# Designing a nanobody against a cyanobacterial ester cyclase

The target is an ester cyclase from Cyanophyceae, possibly just one domain of it. The site spans several strands, adjoining loops and a little helix.

Target sequence: MSSQIEIVQQVAEGDRVVSYIISHGKHRGSFYGIAPTGRSISTSVIRIDRIQDGKIAEHWSVSDAAGLMQQLQS

Starting nanobody: QVQLVESGGGSAQPGGSLRLSCAVSGSFFIINEVGWFRQAPGKQRELVARINSIFGFTNYADSVKGRFTISRDNGWNTVYLQSNSLKPEDSAVYYCNVDVLDERSREYYDYWGQGTQVTVSS

Here is the predicted structure of the unmutated complex.
Amino acid sequence: MSSQIEIVQQVAEGDRVVSYIISHGKHRGSFYGIAPTGRSISTSVIRIDRIQDGKIAEHWSVSDAAGLMQQLQS
Amino acid sequence: QVQLVESGGGSAQPGGSLRLSCAVSGSFFIINEVGWFRQAPGKQRELVARINSIFGFTNYADSVKGRFTISRDNGWNTVYLQSNSLKPEDSAVYYCNVDVLDERSREYYDYWGQGTQVTVSS
Repeated sequence: MSSQIEIVQQVAEGDRVVSYIISHGKHRGSFYGIAPTGRSISTSVIRIDRIQDGKIAEHWSVSDAAGLMQQLQS
Repeated sequence: QVQLVESGGGSAQPGGSLRLSCAVSGSFFIINEVGWFRQAPGKQRELVARINSIFGFTNYADSVKGRFTISRDNGWNTVYLQSNSLKPEDSAVYYCNVDVLDERSREYYDYWGQGTQVTVSS
């Protein structure tokens, strides 16, 4: 396992869970055609999940894709 | 608890395609990584494809690069392996593996499915 998830904050109400997550790891796989560089990286995601019958029935997310790309290219 | 059920295996002719699915269910976990592994008779289980849930990075075994694609639905309820240009050497039992962070204990756990057979005729 090459990455670790940090749960910065979570809130839940009813059947919805909101998670603010930071993942830390190394670039050891392909991403949008960029071959692994081995660089240490981190990125954040805020996601909202509506849970029904033990599954995610609806999912929304916002991630810092621009920041991740900048880390991979600098 | 996390439960995994693989499907989509079966028989194919060389050059054919199969789409494998891994249904993921359970509560109170965050998926870290999902992988497809395979094991042929007399061989060790080997990684086929892997995807990181947060970064989106993918890895493929050299033997399947350009032929297999790992993907998932929006909510990570199902992870797929599109297996194209199949060869007899791709014949194996394919397993889904999910590495998760348990939201309550903050511990990491690996879960495995029971496998689905892929048989490519020679």

All structures and binding effects here are predicted by computation, and none is measured. Numbering runs sequentially along each chain, without an antibody scheme. Each trial is compared with the current lead, initially the starting nanobody, and only improvements carry forward.

## The target's N-terminus and nearby strands

What happens on changing asparagine 32 to phenylalanine, when this CDR1 residue hydrogen-bonds to the side chain and backbone of target Ser3 and touches Ile5? The edit is predicted to weaken binding. The ring still meets Ile5 but cannot make either bond, which probably explains the loss.

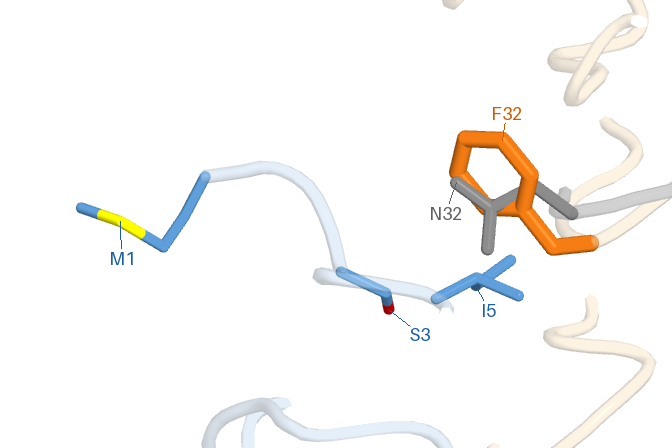
Asparagine 32 to phenylalanine near target Ser3 and Ile5, with the old side chain gray, the new one orange and target residues blue. These views use one predicted model apiece and draw its polar contacts as dashes; a bond that most other predictions lack is treated as absent in the text.

In CDR2, Phe55 covers target Ser3, Ser23 through Gly25, Ile41 through Thr43, and Leu68. Does changing phenylalanine 55 to leucine matter? Predicted binding is about the same. Leucine reaches only Ser23 and Ile41, while binder Ile54 gains target Ile5, so the ring's wider footprint seems dispensable.

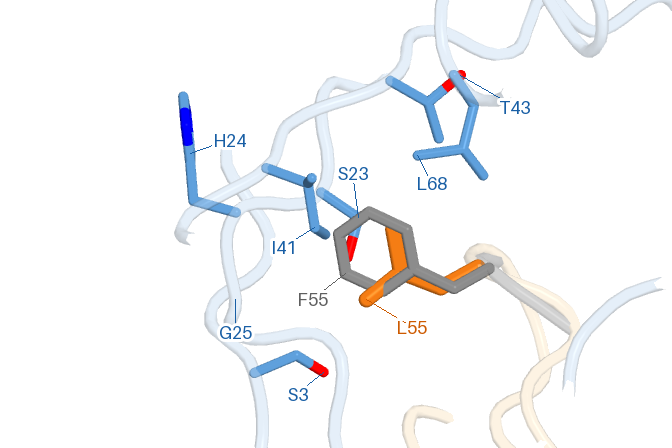
Phenylalanine 55 to leucine near target Ser23, Ile41 and Thr43.

What about asparagine 32 to isoleucine, beside target Ser3, together with tyrosine 108 to methionine in CDR3, where tyrosine touches target Met1 and bonds to the Ile5 backbone? The pair comes out behind in the prediction. Both new residues rest against Ile5 without hydrogen bonds, and binder Asn52 also loses its bond to Ser3. These losses may be responsible, though neither edit is isolated.

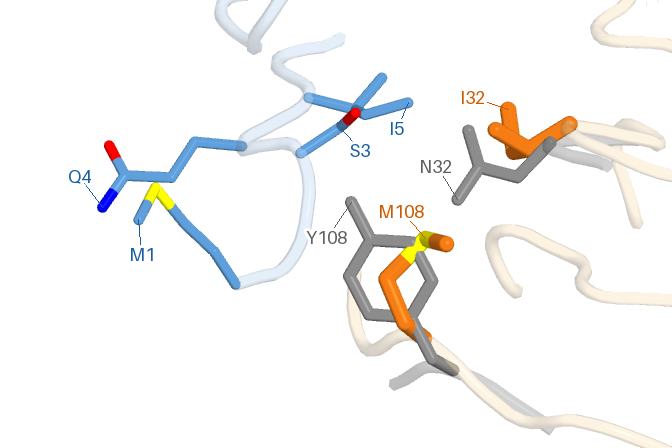
Asparagine 32 to isoleucine and tyrosine 108 to methionine near target Met1, Ser3 and Ile5.

## In and around the strand face

Binder Ser53, in CDR2, has no lasting contact with the target. What does changing serine 53 to phenylalanine do? It is predicted to strengthen binding, and this design becomes the current lead. The ring makes no lasting contact either, but binder Gly26 and Ser27 gain bonds to the backbones of target Ile56 and Gly54, while binder Asn32, Asn74 and Asn77 lose bonds to the target backbone. The effect may be an indirect shift in how the nanobody sits.

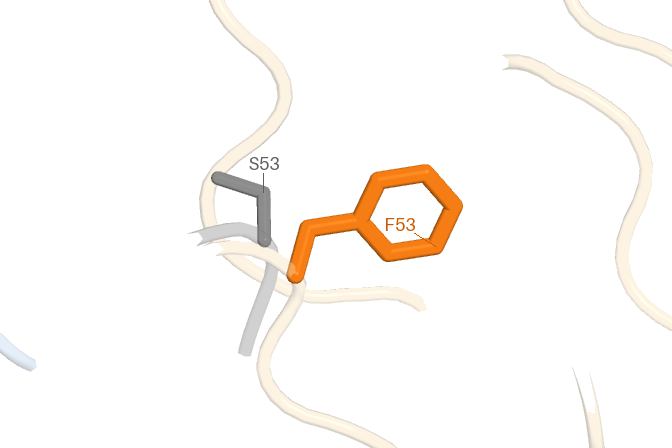
Serine 53 to phenylalanine, with no target residue near enough to draw.

How does arginine 106 to tryptophan fare, where CDR3 leans on target Ile7? It comes out behind in the prediction. Tryptophan keeps that contact, binder Glu103 loses its own with Ile7, and binder Phe29 gains target Ile56. These shifts offer no clear explanation.

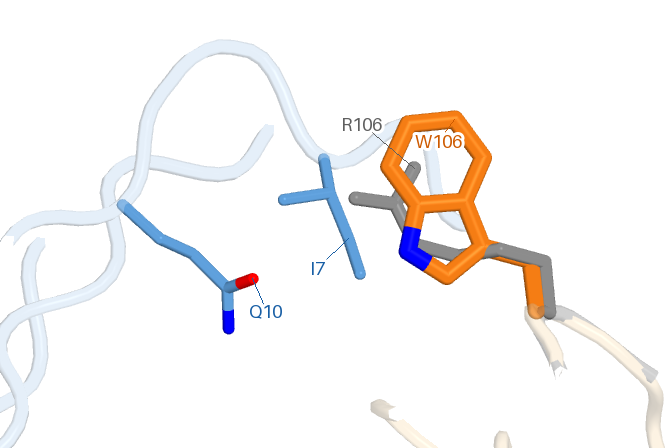
Arginine 106 to tryptophan near target Ile7 and Gln10.

CDR2's Ile54 lies against target Ile5 and Ser23. What follows from changing isoleucine 54 to aspartate? Binding is predicted to weaken. Aspartate hydrogen-bonds to Ser23, touches target Val45 and forms a salt bridge with target Arg47, but leaves Ile5. Partly burying a charge may cost more than the new bonds repay.

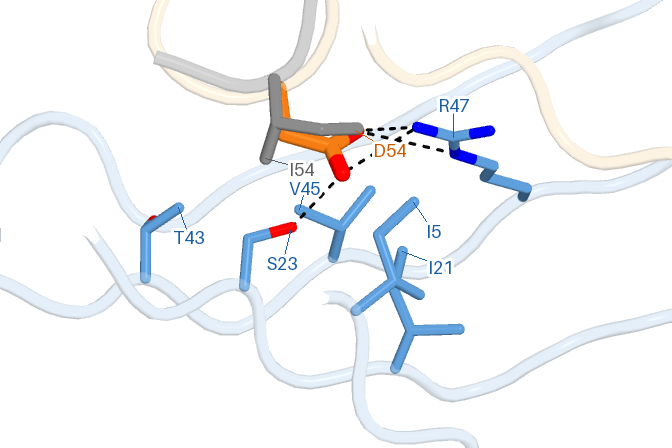
Isoleucine 54 to aspartate near target Ile5, Ser23, Val45 and Arg47.

What if CDR1 changes glycine 26 to valine, where its backbone pairs with that of target Ile56? The current lead stays ahead in the prediction. Valine touches Ile56, but the backbone bond disappears, as does binder Ser27's contact with target Lys55. Glycine's flexibility probably allows a closer approach.

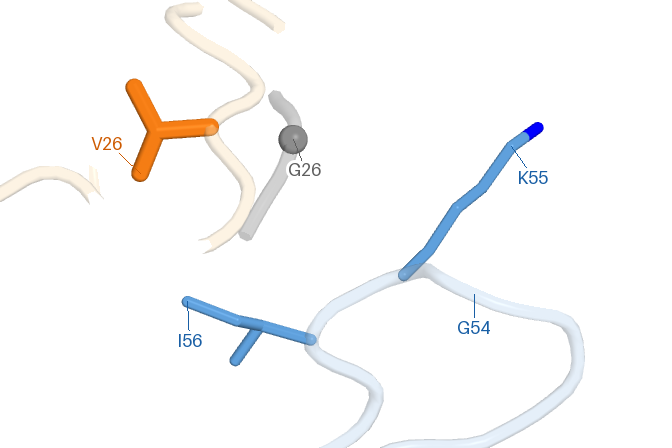
Glycine 26 to valine near target Gly54, Lys55 and Ile56.

Does changing leucine 101 to phenylalanine affect CDR3's fit against target Ile5 and Ile7? The prediction is essentially level. The ring keeps both contacts, suggesting that either hydrophobic side chain serves. A new salt bridge from binder Glu103 to target Arg47 brings no evident net gain.

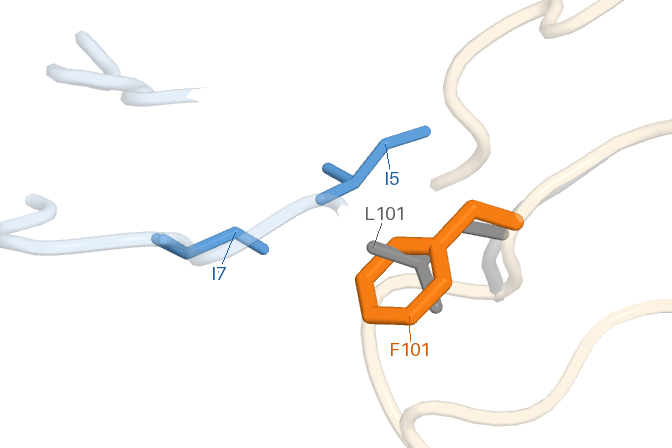
Leucine 101 to phenylalanine near target Ile5 and Ile7.

CDR1's Ile30 sits among target Ile5, Ile7, Ile21 and Arg47. What comes of changing isoleucine 30 to leucine, its isomer? The edit is predicted to weaken binding. Leucine only grazes Arg47, binder Phe29 takes up Ile7 and Ile21, and binder Gly26 loses its backbone bond. The position of the branch appears to matter for seating this loop.

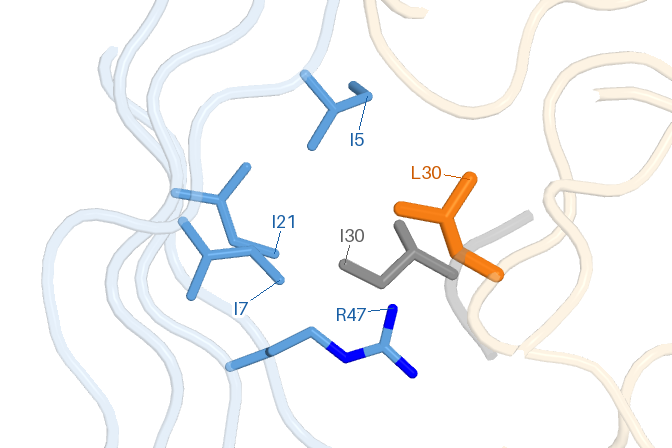
Isoleucine 30 to leucine near target Ile5, Ile7, Ile21 and Arg47.

## Around the target's loops

CDR2's Phe57 nestles against target His27, Gly29, Phe31, Ile41 and Leu72. How does phenylalanine 57 to lysine compare? It comes out far behind in the prediction, and no reliable bound arrangement emerges. Its contacts are therefore unknown, but a flexible, charged chain probably suits this largely nonpolar patch poorly.

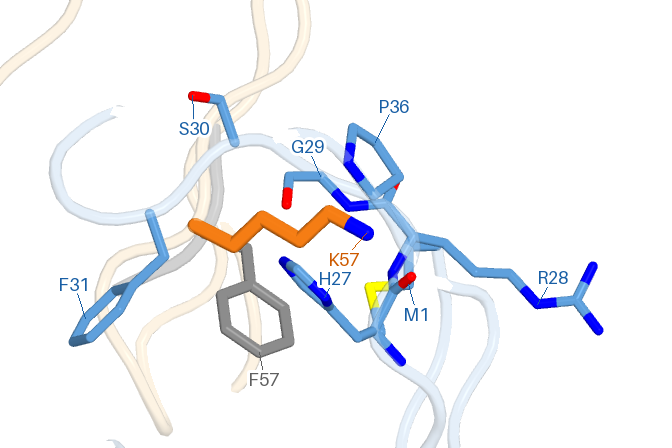
Phenylalanine 57 to lysine, laid onto the earlier design's pose near target His27, Gly29 and Phe31.

What if phenylalanine 55 to leucine, at the patch around target Ile41, accompanies aspartate 99 to glutamate, at a CDR3 position with no stable contact? Together they come out ahead in the prediction, and both enter the current lead. Leucine touches target Ser23, Ile41 and Thr43, and glutamate reaches target Met1. Binder Asn32, Glu33 and Glu103 gain polar links to target Ser3, Ser2 and Arg47, respectively. Leucine alone is neutral in the starting design, which hints that glutamate's reach helps, but the combination may matter.

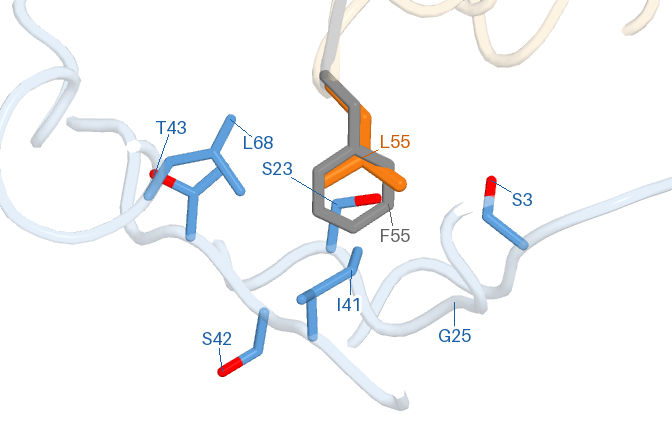
Phenylalanine 55 to leucine near target Ser23, Ile41 and Thr43.

What is the effect of asparagine 52 to aspartate, where CDR2 hydrogen-bonds to target Ser3? Binding is predicted to strengthen, so the edit joins the current lead. The bond persists, binder Glu99 trades target Met1 for a bond to Ser2, and binder Phe57 adds target Lys26. Binder Asn32 loses one bond and Glu103 its salt bridge, so the contacts leave the cause uncertain.

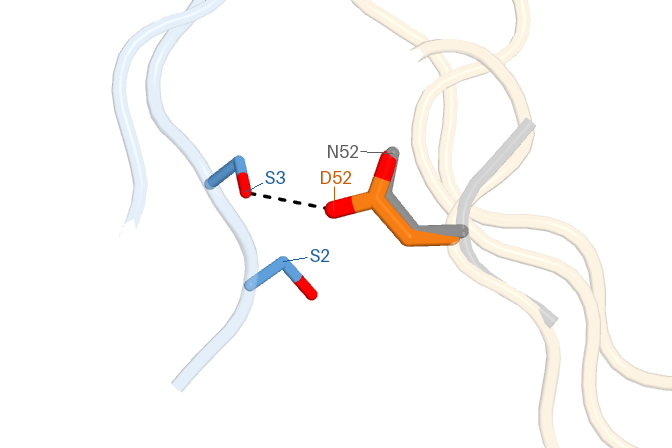
Asparagine 52 to aspartate near target Ser2 and Ser3.

Binder Asn32 now bonds to the backbone of target Ser3 and touches Ile5. What about asparagine 32 to threonine, another polar residue? This is predicted to weaken binding sharply. Threonine bonds to target Ser2 instead, and binder Ile30 loses target Ile5 and Ile21. Asparagine's particular geometry probably helps position CDR1.

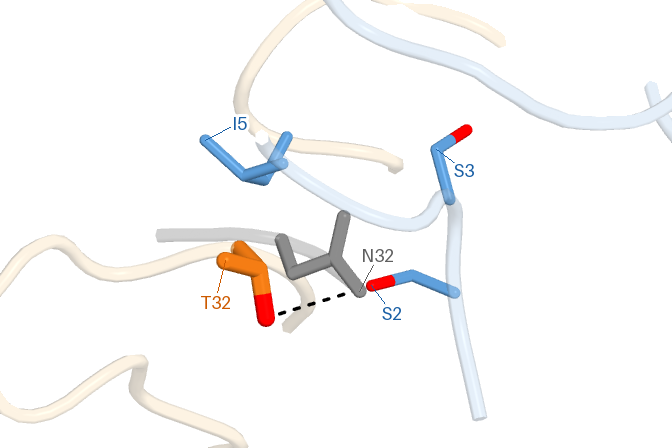
Asparagine 32 to threonine near target Ser2, Ser3 and Ile5.

How does the patch around target His27 and Phe31 respond when CDR2 changes phenylalanine 57 to threonine? The variant comes out behind in the prediction. Threonine retains only target Gly29 and Phe31, and is likely too small to reach Ile41 and Leu72.

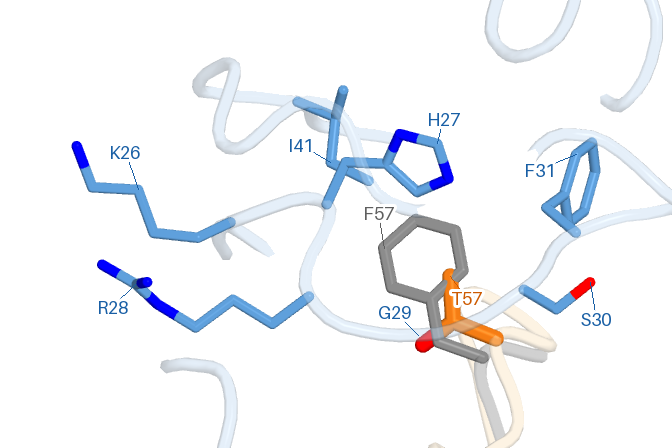
Phenylalanine 57 to threonine near target His27, Gly29, Phe31 and Ile41.

## Across the three CDRs

CDR1's Phe28 just brushes target Val17. Does changing phenylalanine 28 to tryptophan make a difference? Predicted binding hardly moves. The larger ring settles against Val17, suggesting that extra contact here is worth little.

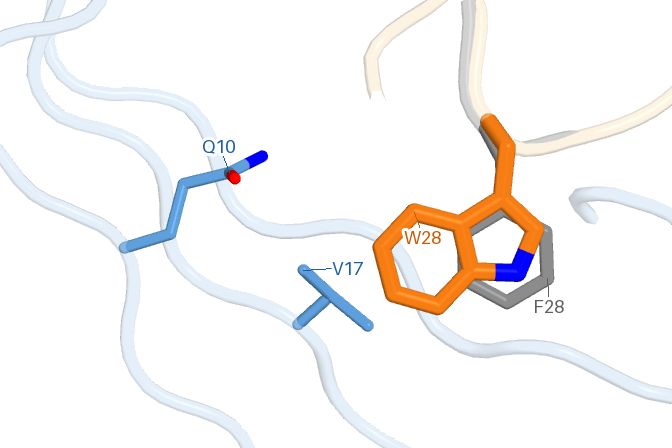
Phenylalanine 28 to tryptophan near target Gln10 and Val17.

What happens on changing glutamate 99 to glycine, where CDR3 hydrogen-bonds to target Ser2? The design falls far behind in the prediction. Glycine makes no lasting contact, and binder Phe57 loses target Leu72. The missing bond and a looser CDR3 could both contribute.

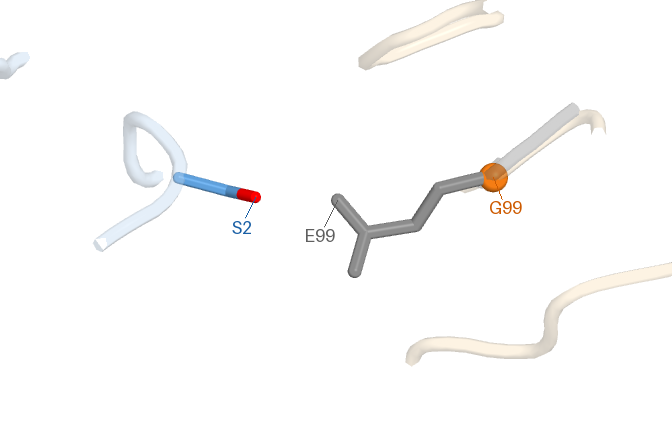
Glutamate 99 to glycine near target Ser2.

What about asparagine 32 to glycine, at target Ser3 and Ile5, with phenylalanine 57 to tryptophan, at the patch around target Phe31? The pair is predicted to weaken binding. Glycine loses the Ser3 bond and scarcely meets Ile5. Tryptophan keeps most ring contacts, swaps target Leu72 for Leu68 and bonds to the backbone of target Lys26. Earlier trials cast suspicion on glycine, but tryptophan's own effect is unknown.

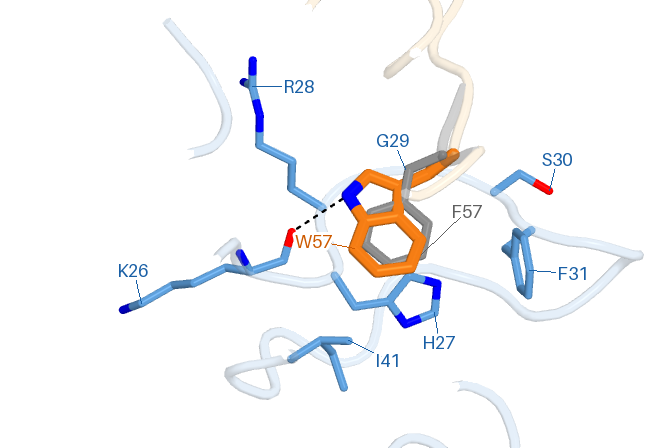
Phenylalanine 57 to tryptophan near target Lys26, His27, Phe31 and Ile41.

How does arginine 106 to lysine fare at CDR3's contact with target Ile7? The two are about even in the prediction, and arginine stays. Lysine also touches Ile7, so a similarly long, positive side chain seems able to substitute.

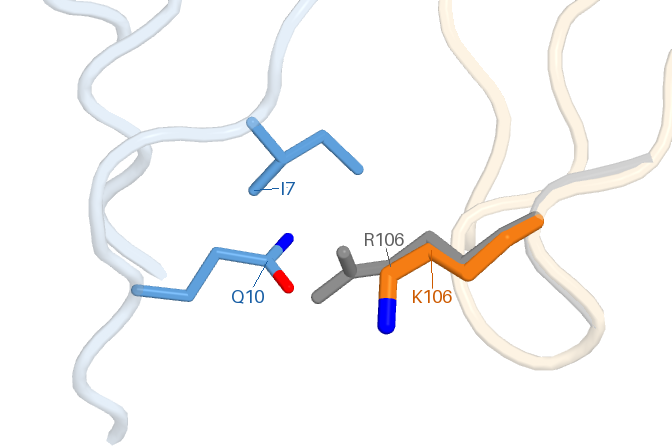
Arginine 106 to lysine near target Ile7 and Gln10.

## The whole interface

The best design carries serine 53 to phenylalanine, phenylalanine 55 to leucine, aspartate 99 to glutamate and asparagine 52 to aspartate. It comes out far ahead of the start in the prediction, with a confidently modelled interface.

Final nanobody: QVQLVESGGGSAQPGGSLRLSCAVSGSFFIINEVGWFRQAPGKQRELVARIDFILGFTNYADSVKGRFTISRDNGWNTVYLQSNSLKPEDSAVYYCNVEVLDERSREYYDYWGQGTQVTVSS

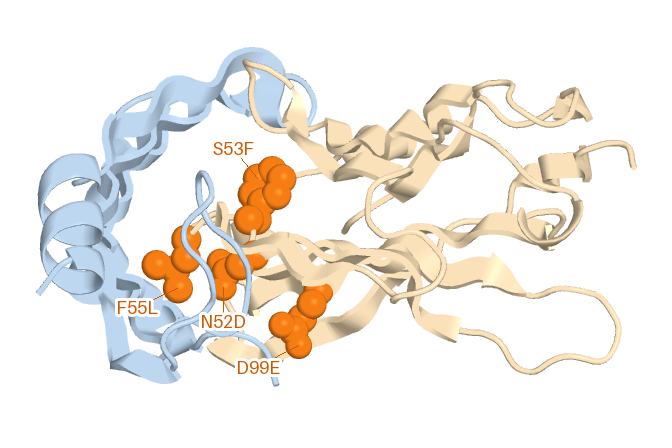
The final complex, with the target pale blue, the binder pale orange and side chains that differ from the start as orange spheres.

The predictions favor well-placed polar partners for target Ser2 and Ser3: asparagine at binder position 32, aspartate at 52 and glutamate at 99. Over the strands bearing target Ile5, Ile7 and Ile21, they favor hydrophobic binder residues, with isoleucine at 30 and 54 and leucine or phenylalanine at 101. They also favor the binder's aromatic Phe57 against target Phe31, Gly26 for backbone pairing with target Ile56, and Phe53 as apparently indirect support.

Binder positions 28, 55 and 106 tolerate the similar residues tried. The predictions advise against charge at 54 or 57, a small residue at 57 or 99, valine at 26 and tryptophan at 106, and against even conservative replacements at 30 and 32, where exact shape seems to count.